# Side-chain changes in a nanobody against a hemerythrin-like protein

The target was a bacterial hemerythrin-like domain-containing protein.

Target sequence: MNIFEALRISHVTQRALADNLILTQGDTAERASIFRSLRLELAAHAAAEERFFYVPLIAHDITQQPSRHGIAEHHQMDKLVEALQATDPRSPAWLAAARALHHKIHHHLEDEERSVFQLAGKVLGEDEKLSLARDYEGEFVTQRLKD

Starting nanobody, numbered sequentially along the chain: QVQLVESGGGLVQPGGSLRLSCVASGFTYNEIFVGLYGWFRQAPGKEREGLSRIHALNPSATSYSDSVKGRFTISRDNAKNTVYLQMNSLKPEDTAVYYCARAPFWTVLSEAFDYWGQGTQVTVSS

Here is the predicted structure of the unmutated complex.
Amino acid sequence: MNIFEALRISHVTQRALADNLILTQGDTAERASIFRSLRLELAAHAAAEERFFYVPLIAHDITQQPSRHGIAEHHQMDKLVEALQATDPRSPAWLAAARALHHKIHHHLEDEERSVFQLAGKVLGEDEKLSLARDYEGEFVTQRLKD
Amino acid sequence: QVQLVESGGGLVQPGGSLRLSCVASGFTYNEIFVGLYGWFRQAPGKEREGLSRIHALNPSATSYSDSVKGRFTISRDNAKNTVYLQMNSLKPEDTAVYYCARAPFWTVLSEAFDYWGQGTQVTVSS
Repeated sequence: MNIFEALRISHVTQRALADNLILTQGDTAERASIFRSLRLELAAHAAAEERFFYVPLIAHDITQQPSRHGIAEHHQMDKLVEALQATDPRSPAWLAAARALHHKIHHHLEDEERSVFQLAGKVLGEDEKLSLARDYEGEFVTQRLKD
Repeated sequence: QVQLVESGGGLVQPGGSLRLSCVASGFTYNEIFVGLYGWFRQAPGKEREGLSRIHALNPSATSYSDSVKGRFTISRDNAKNTVYLQMNSLKPEDTAVYYCARAPFWTVLSEAFDYWGQGTQVTVSS
């Protein structure tokens, strides 16, 4: 399993959780459970991806700016998660904030898979792709076990 | 109540095949969308060994330990909430109790698995 395959596993989970989050109605246990699962997945993925994908890529000219942009998008998603946490789940504003997060997640994942992965493939060695996957998976688990 | 129930174990000769099944029940909608199912085994006097994992939503997202890669195949039937382990080219060292387990996120660490089946015995002997 290489780093791109490892990242795509989390992307499947993020898309599924985001899609189901915006289908919830009202302040329900289902909504709270989906949002908690999404928040934990996003946080663990972002921490592991920044450390073991984006940071290594910053060292290369063609991937430096795409990697900085990806880190900035993670920060924007953090802000959207914080806004959602601060919003009354009974309010119509909650679903509007959830839709904004949903849109940002899908946009980020599509851009990353379509362009950043191709550029990263040009600069990362084959053994490096395997070692980064192991390191990413280890960091992901470390972040999930903190909670 | 969430349950995982294994079946399909038994006695088989070296070089033979078995197919294990794991029926999952009692999961909520959210639990269907996240995490993974895994197969583990434990031989007497040995530590539990992780064998294979499959993503709860994406049946193409699989992984295998080196000890079983190329011989064992994990799959799932979402309509039946069932995970399978096809075991081919069985060896005496594959003799163990086989467990199905579920984790709430993709992981290799057994400590993160929160639901476990009762186990099914597989014996490979002449």

Nothing was measured in a lab: structures and outcomes alike were computer predictions.

## The binder's loops on the target's helices

The first mutant, Tyr29→Arg + Ala61→Tyr, was predicted to hold the target more tightly than the starting design. In CDR2, Ala61 had only grazed target Ile9, whereas tyrosine lay against both Ile9 and Val12. Position 29, in CDR1, skimmed target Glu30 before and after. Covering two nonpolar side chains with a ring was a plausible source of the gain, although arginine's charge might also have suited the glutamate. Both changes entered the baseline, the best design so far and the parent of each new mutant.

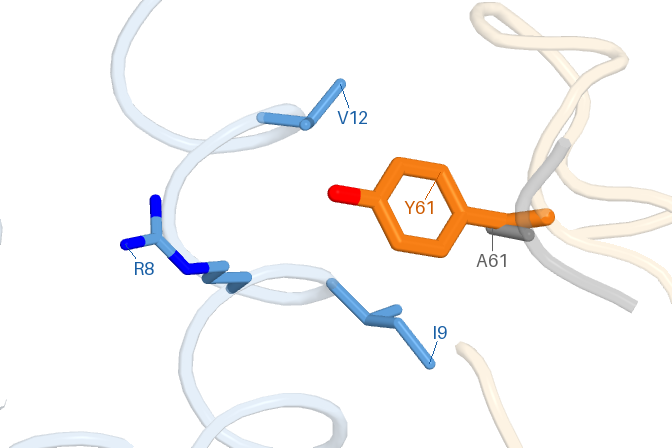
Ala61→Tyr beside target Arg8, Ile9 and Val12, with the old side chain gray, the new one orange and target residues blue. These views use one predicted model apiece and draw its polar contacts as dashes; the text follows the consensus of the predictions, so the two can differ.

With Asn30→Ile + Trp106→Ile, predicted binding was severely compromised. The binder's Asn30 had hydrogen-bonded to target Ser33 and Ser37 and rested on Ile34, while Trp106 in CDR3 covered target Ile9. Isoleucine offered neither a hydrogen-bonding side chain nor a broad ring, but the mutant could not be placed reliably, so either loss might have mattered.

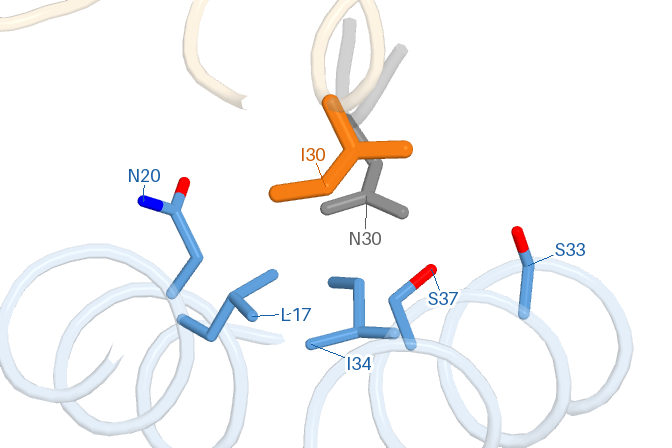
Asn30→Ile near target Ser33, Ile34 and Ser37.

Modelled binding after Val34→Trp + Phe105→Trp moved sharply downward from the baseline. Val34 had sat against target Leu17, and Phe105 against target Phe140, Val141 and Arg144. No trustworthy complex emerged. Both changes kept the side chains hydrophobic, so excess bulk at one or both sites was a reasonable suspicion.

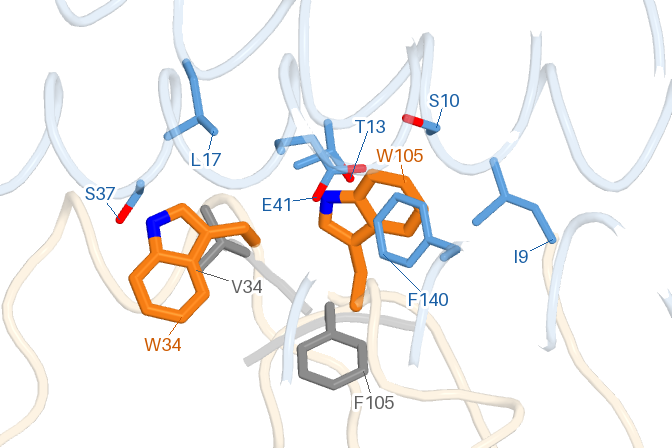
Val34→Trp + Phe105→Trp laid onto the baseline's pose, near target Thr13, Leu17 and Phe140.

The binder was next changed by Arg29→Lys + Tyr61→Asp, and a large predicted impairment followed, with no dependable binding geometry. Lysine preserved the positive charge near target Glu30. Aspartate was the more drastic change, replacing the ring on target Ile9 and Val12 with a short, charged group that is costly to remove from water. It was the likelier cause, though it was not tested alone.

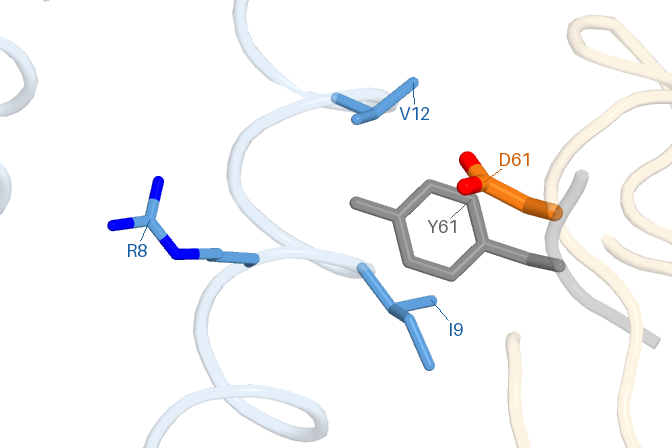
Tyr61→Asp beside target Arg8, Ile9 and Val12.

## CDR1 beside target Asn20

According to the prediction, the Arg29→Tyr + Asn30→Ser + Phe33→Ile mutant bound about as well as the baseline. Tyr29 leaned on target Asn20 and hydrogen-bonded to it, and Ile33 met target Leu17 and Asn20, where phenylalanine had only brushed Asn20. Ser30 kept the contact with target Ile34 and the hydrogen bond to Ser33, but lost the one to Ser37. The rearranged contacts brought no clear benefit, and the baseline stayed.

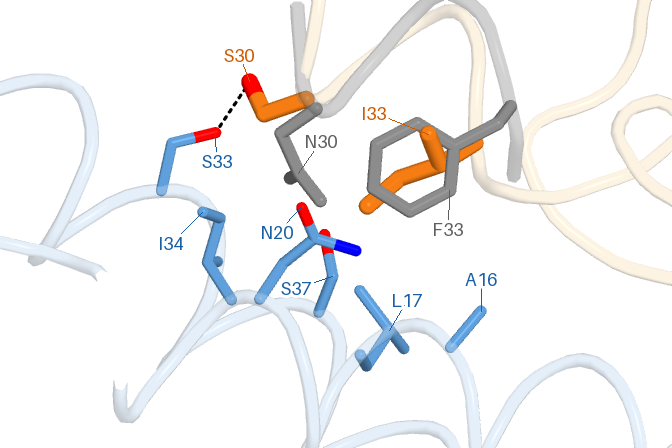
Asn30→Ser + Phe33→Ile among target Leu17, Asn20, Ser33, Ile34 and Ser37.

The computed effect of Arg29→Tyr + Phe33→Ile was that binding became neither clearly stronger nor weaker. Tyr29 again rested on target Asn20, which Ile33 now scarcely reached, and Trp106 picked up target Met1. This mutant, also set aside, differed from the previous one only at binder position 30, suggesting that serine and asparagine served similarly there.

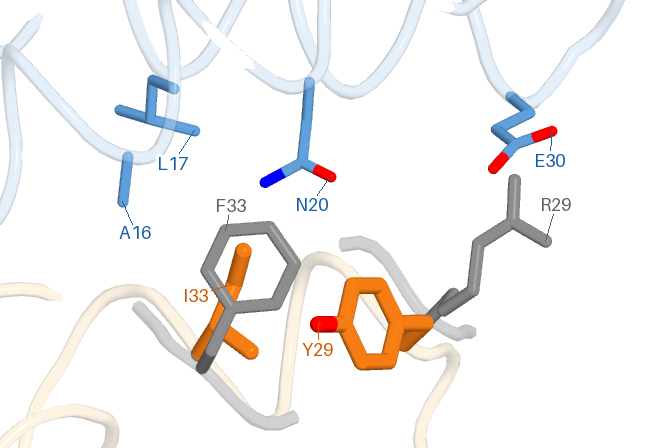
Arg29→Tyr + Phe33→Ile near target Ala16, Leu17, Asn20 and Glu30.

With Phe33→Tyr + Tyr61→Arg + Leu109→Tyr, the target was expected to be held far more weakly. Arginine brought a charge to the position facing target Ile9 and Val12, and a larger, more polar ring replaced the leucine on target Val141. Phe33 had made little contact to lose. The mutant's placement was too uncertain to show which change did the harm.

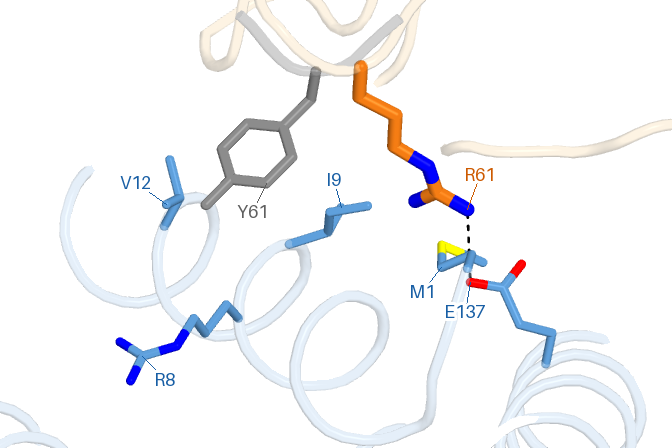
Tyr61→Arg with target Met1, Arg8, Ile9, Val12 and Glu137.

When Phe33→Gln + Tyr61→Lys was modelled, binding was badly compromised, and the nanobody found no convincing position. It had given up one ring that hardly met target Asn20 and another that covered target Ile9 and Val12. Charges of both signs at binder position 61 had now accompanied large losses, pointing to a preference for an uncharged partner on that patch.

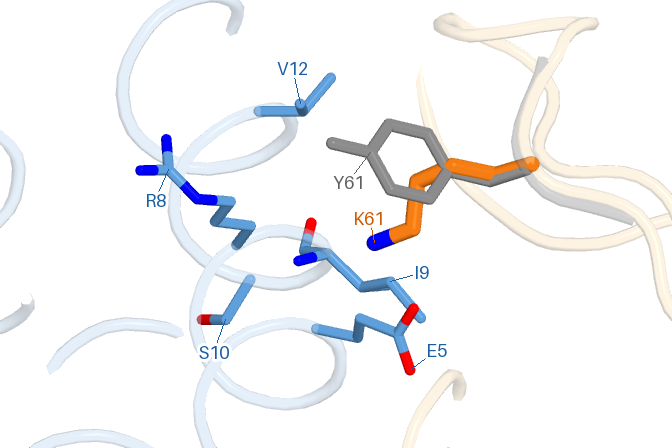
Tyr61→Lys laid onto the baseline's pose, near target Glu5, Arg8, Ile9 and Val12.

## The surfaces around target Leu17 and Phe140

Predicted binding after Phe105→Gln + Leu109→Lys fell steeply. Both CDR3 residues had touched target Val141, and Phe105 also lay against target Phe140 and Arg144. The new contacts could not be read with confidence, but flexible polar side chains were presumably poor substitutes in this largely hydrophobic cluster.

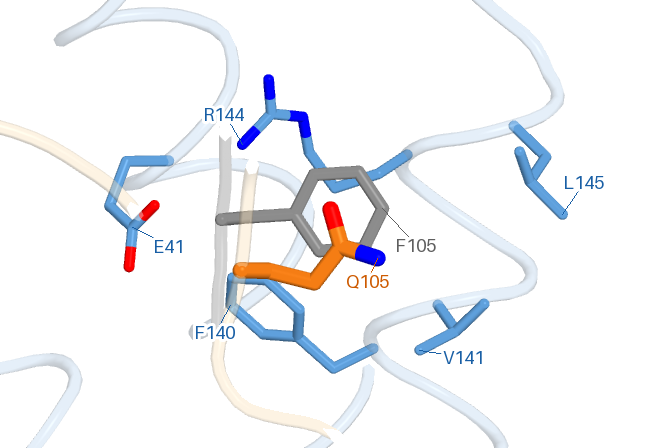
Phe105→Gln beside target Phe140, Val141, Arg144 and Leu145.

The changes Val34→Ile + Tyr61→Lys brought a severe computed impairment and left the complex unresolved. Isoleucine added just one carbon at the position facing target Leu17, while lysine again removed the ring from target Ile9 and Val12. The recurrence cast suspicion on lysine, without showing that isoleucine was harmless.

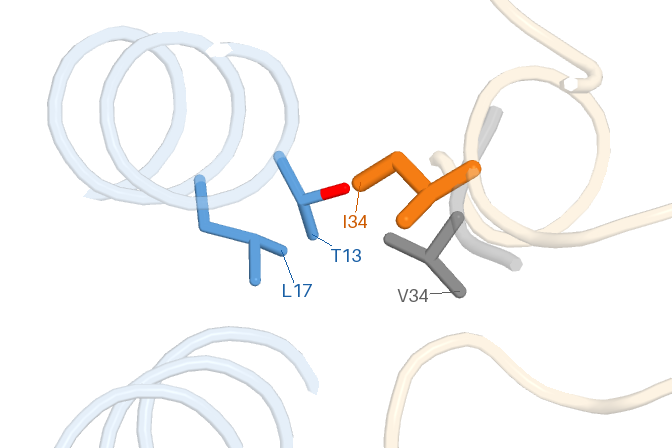
Val34→Ile laid onto the baseline's pose, beside target Thr13 and Leu17.

In the prediction, the Asn30→Val + Phe33→Leu mutant bound better than the baseline. Leu33 settled against target Leu17 and Asn20, and the binder's Val34 gained target Thr13. Val30 gave up asparagine's hydrogen bonds but lay against target Ser33 and Ile34. Leucine may have fitted the helix surface better than a rigid ring, although isoleucine had once made the same contacts without a net gain. Neither change was isolated, and both were carried into the new baseline.

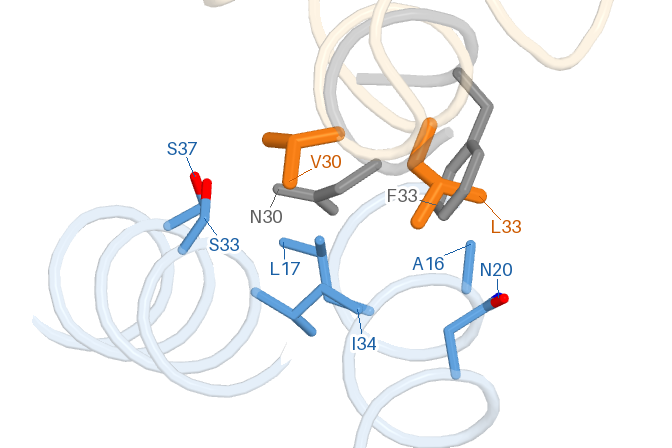
Asn30→Val + Phe33→Leu among target Leu17, Asn20, Ser33, Ile34 and Ser37.

The expected effect of Val34→Gln + His55→Phe + Thr62→Ile was much weaker binding. Gln34 formed a hydrogen bond to target Ser37 but abandoned valine's packing against target Thr13 and Leu17. Phe55, lacking histidine's ring nitrogens, lost the hydrogen bond to target Thr13 and only skimmed it. Binder position 62 made no lasting contact in either form. The new hydrogen bond apparently could not repay what was lost around target Thr13.

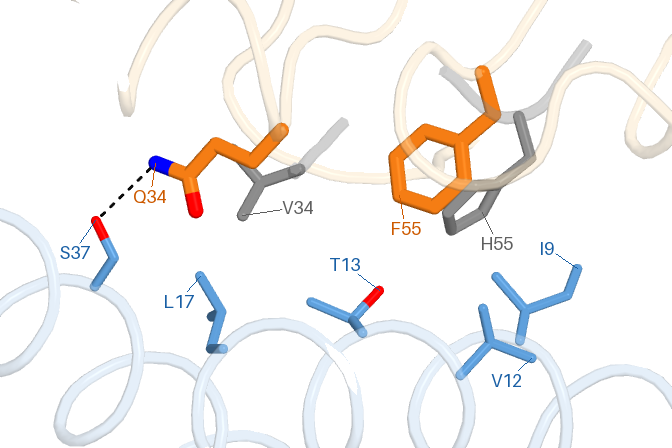
Val34→Gln + His55→Phe with target Ile9, Val12, Thr13, Leu17 and Ser37.

With Leu33→Gly + Phe105→Tyr, the target was predicted to be held more weakly. Glycine, having no side chain, let go of target Leu17 and Asn20 and merely grazed Ala16, while the binder's Val30 lost target Ser33. Tyr105 kept target Phe140 and Arg144 but not Val141. Thinner packing in both loops probably explained the decline.

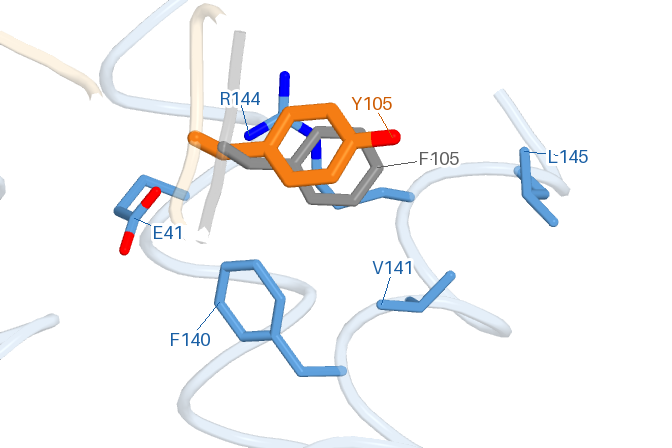
Phe105→Tyr near target Glu41, Phe140, Val141 and Arg144.

When Leu33→Tyr + Phe105→Trp was introduced, modelled binding was heavily compromised, and no credible arrangement of the pair remained. Larger side chains had replaced both the leucine on target Leu17 and the phenylalanine on target Phe140. Both mutants carrying Trp105 had fared very poorly, consistent with limited room there, though each also enlarged a CDR1 residue.

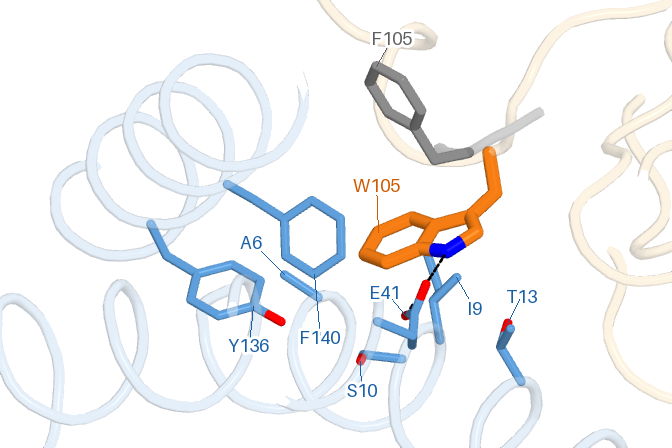
Phe105→Trp among target Ile9, Thr13, Glu41, Tyr136 and Phe140.

## CDR3 near target Glu137

Computed binding after Val30→Asn + Trp106→Ile moved far downward. Asn30 regained its hydrogen bonds to target Ser33 and Ser37. Trp106 had spanned target Met1 and Ile9 and hydrogen-bonded to Glu137, but isoleucine kept only Ile9. Elsewhere, Leu57 gained target Ala16, while Leu33, Val34 and Tyr61 lost target Leu17, Thr13 and Val12, respectively. Since Asn30 had served in earlier baselines, removing the tryptophan was the likelier source of this widespread loosening.

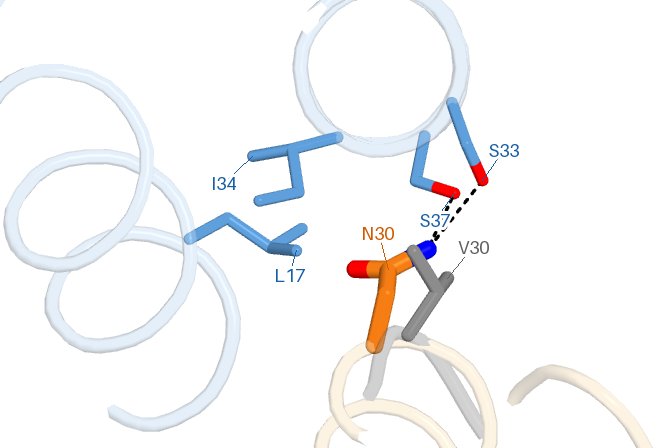
Val30→Asn beside target Leu17, Ser33, Ile34 and Ser37.

The binder was then changed by Val34→Ser + Trp106→Asn, and a predicted impairment followed. Ser34 lost target Leu17 and hardly reached Thr13. Asn106 retained target Ile9 and a hydrogen bond to Glu137 but lost Met1, while the binder's Asn58 gained target Val12. Preserving the hydrogen bond seemed insufficient when both positions shed nonpolar surface.

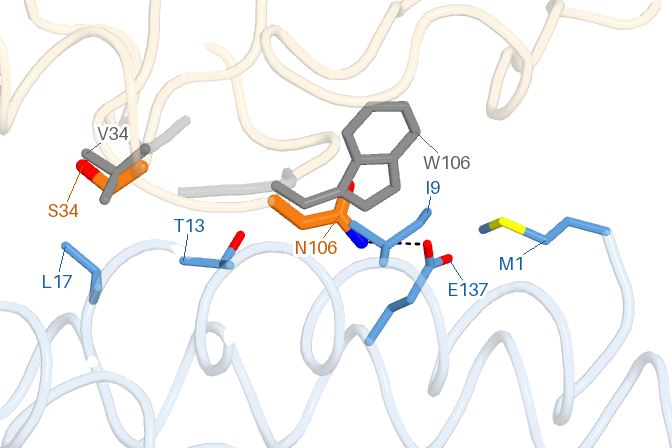
Val34→Ser + Trp106→Asn with target Met1, Ile9, Thr13, Leu17 and Glu137.

According to the prediction, the Val30→Asn + Asn58→Asp + Val108→Trp mutant bound far better than the baseline. Asn30 kept valine's contacts with target Ser33 and Ile34 and added a hydrogen bond to Ser37. Asp58 brushed target Val12, as asparagine had, and Trp108 just reached target Glu137, where valine had made no consistent contact. These modest differences did not explain so large a gain, and no single change could be credited. All three were kept.

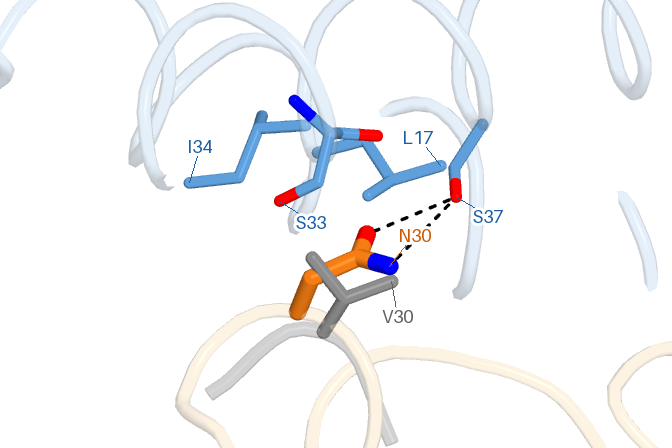
Val30→Asn with target Leu17, Ser33, Ile34 and Ser37.

## The interface as a whole

That last mutant was the best overall, with predicted binding far better than at the start. It differed from the starting nanobody by Tyr29→Arg + Phe33→Leu + Asn58→Asp + Ala61→Tyr + Val108→Trp.

Final sequence: QVQLVESGGGLVQPGGSLRLSCVASGFTRNEILVGLYGWFRQAPGKEREGLSRIHALDPSYTSYSDSVKGRFTISRDNAKNTVYLQMNSLKPEDTAVYYCARAPFWTWLSEAFDYWGQGTQVTVSS

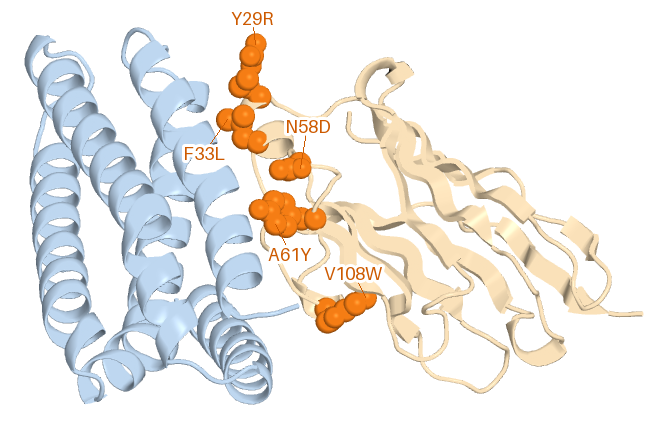
The whole final complex, with the target pale blue, the binder pale orange and side chains that differ from the start as orange spheres.

The predictions favored well-sized hydrophobic side chains in all three loops, supported by a few polar contacts. Because changes always came in groups, preferences at single positions remained inferences.

In CDR1, they favored aliphatic Leu33 and compact Val34 on target Leu17. Binder position 30 accepted asparagine, serine or valine, with asparagine also bonding to target Ser37, and Arg29 ended up against target Glu30. In CDR2, they favored the uncharged ring of Tyr61, finally resting on target Arg8 and Ile9, and His55, which hydrogen-bonded to target Thr13 and the backbone of Ile9. The binder's Arg53, never varied, formed a salt bridge with target Glu137. In CDR3, they favored Phe105 on target Phe140, Val141 and Arg144, the broad ring of Trp106 over target Met1 and Ile9, and Leu109 against target Leu145. Asp58 and Trp108 belonged to the best binder but had no clear contact role.

The predictions argued against charge at binder position 61, bulky or polar replacements for Val34, phenylalanine in place of His55, larger or more polar residues at 105 and 109, and shrinking Trp106.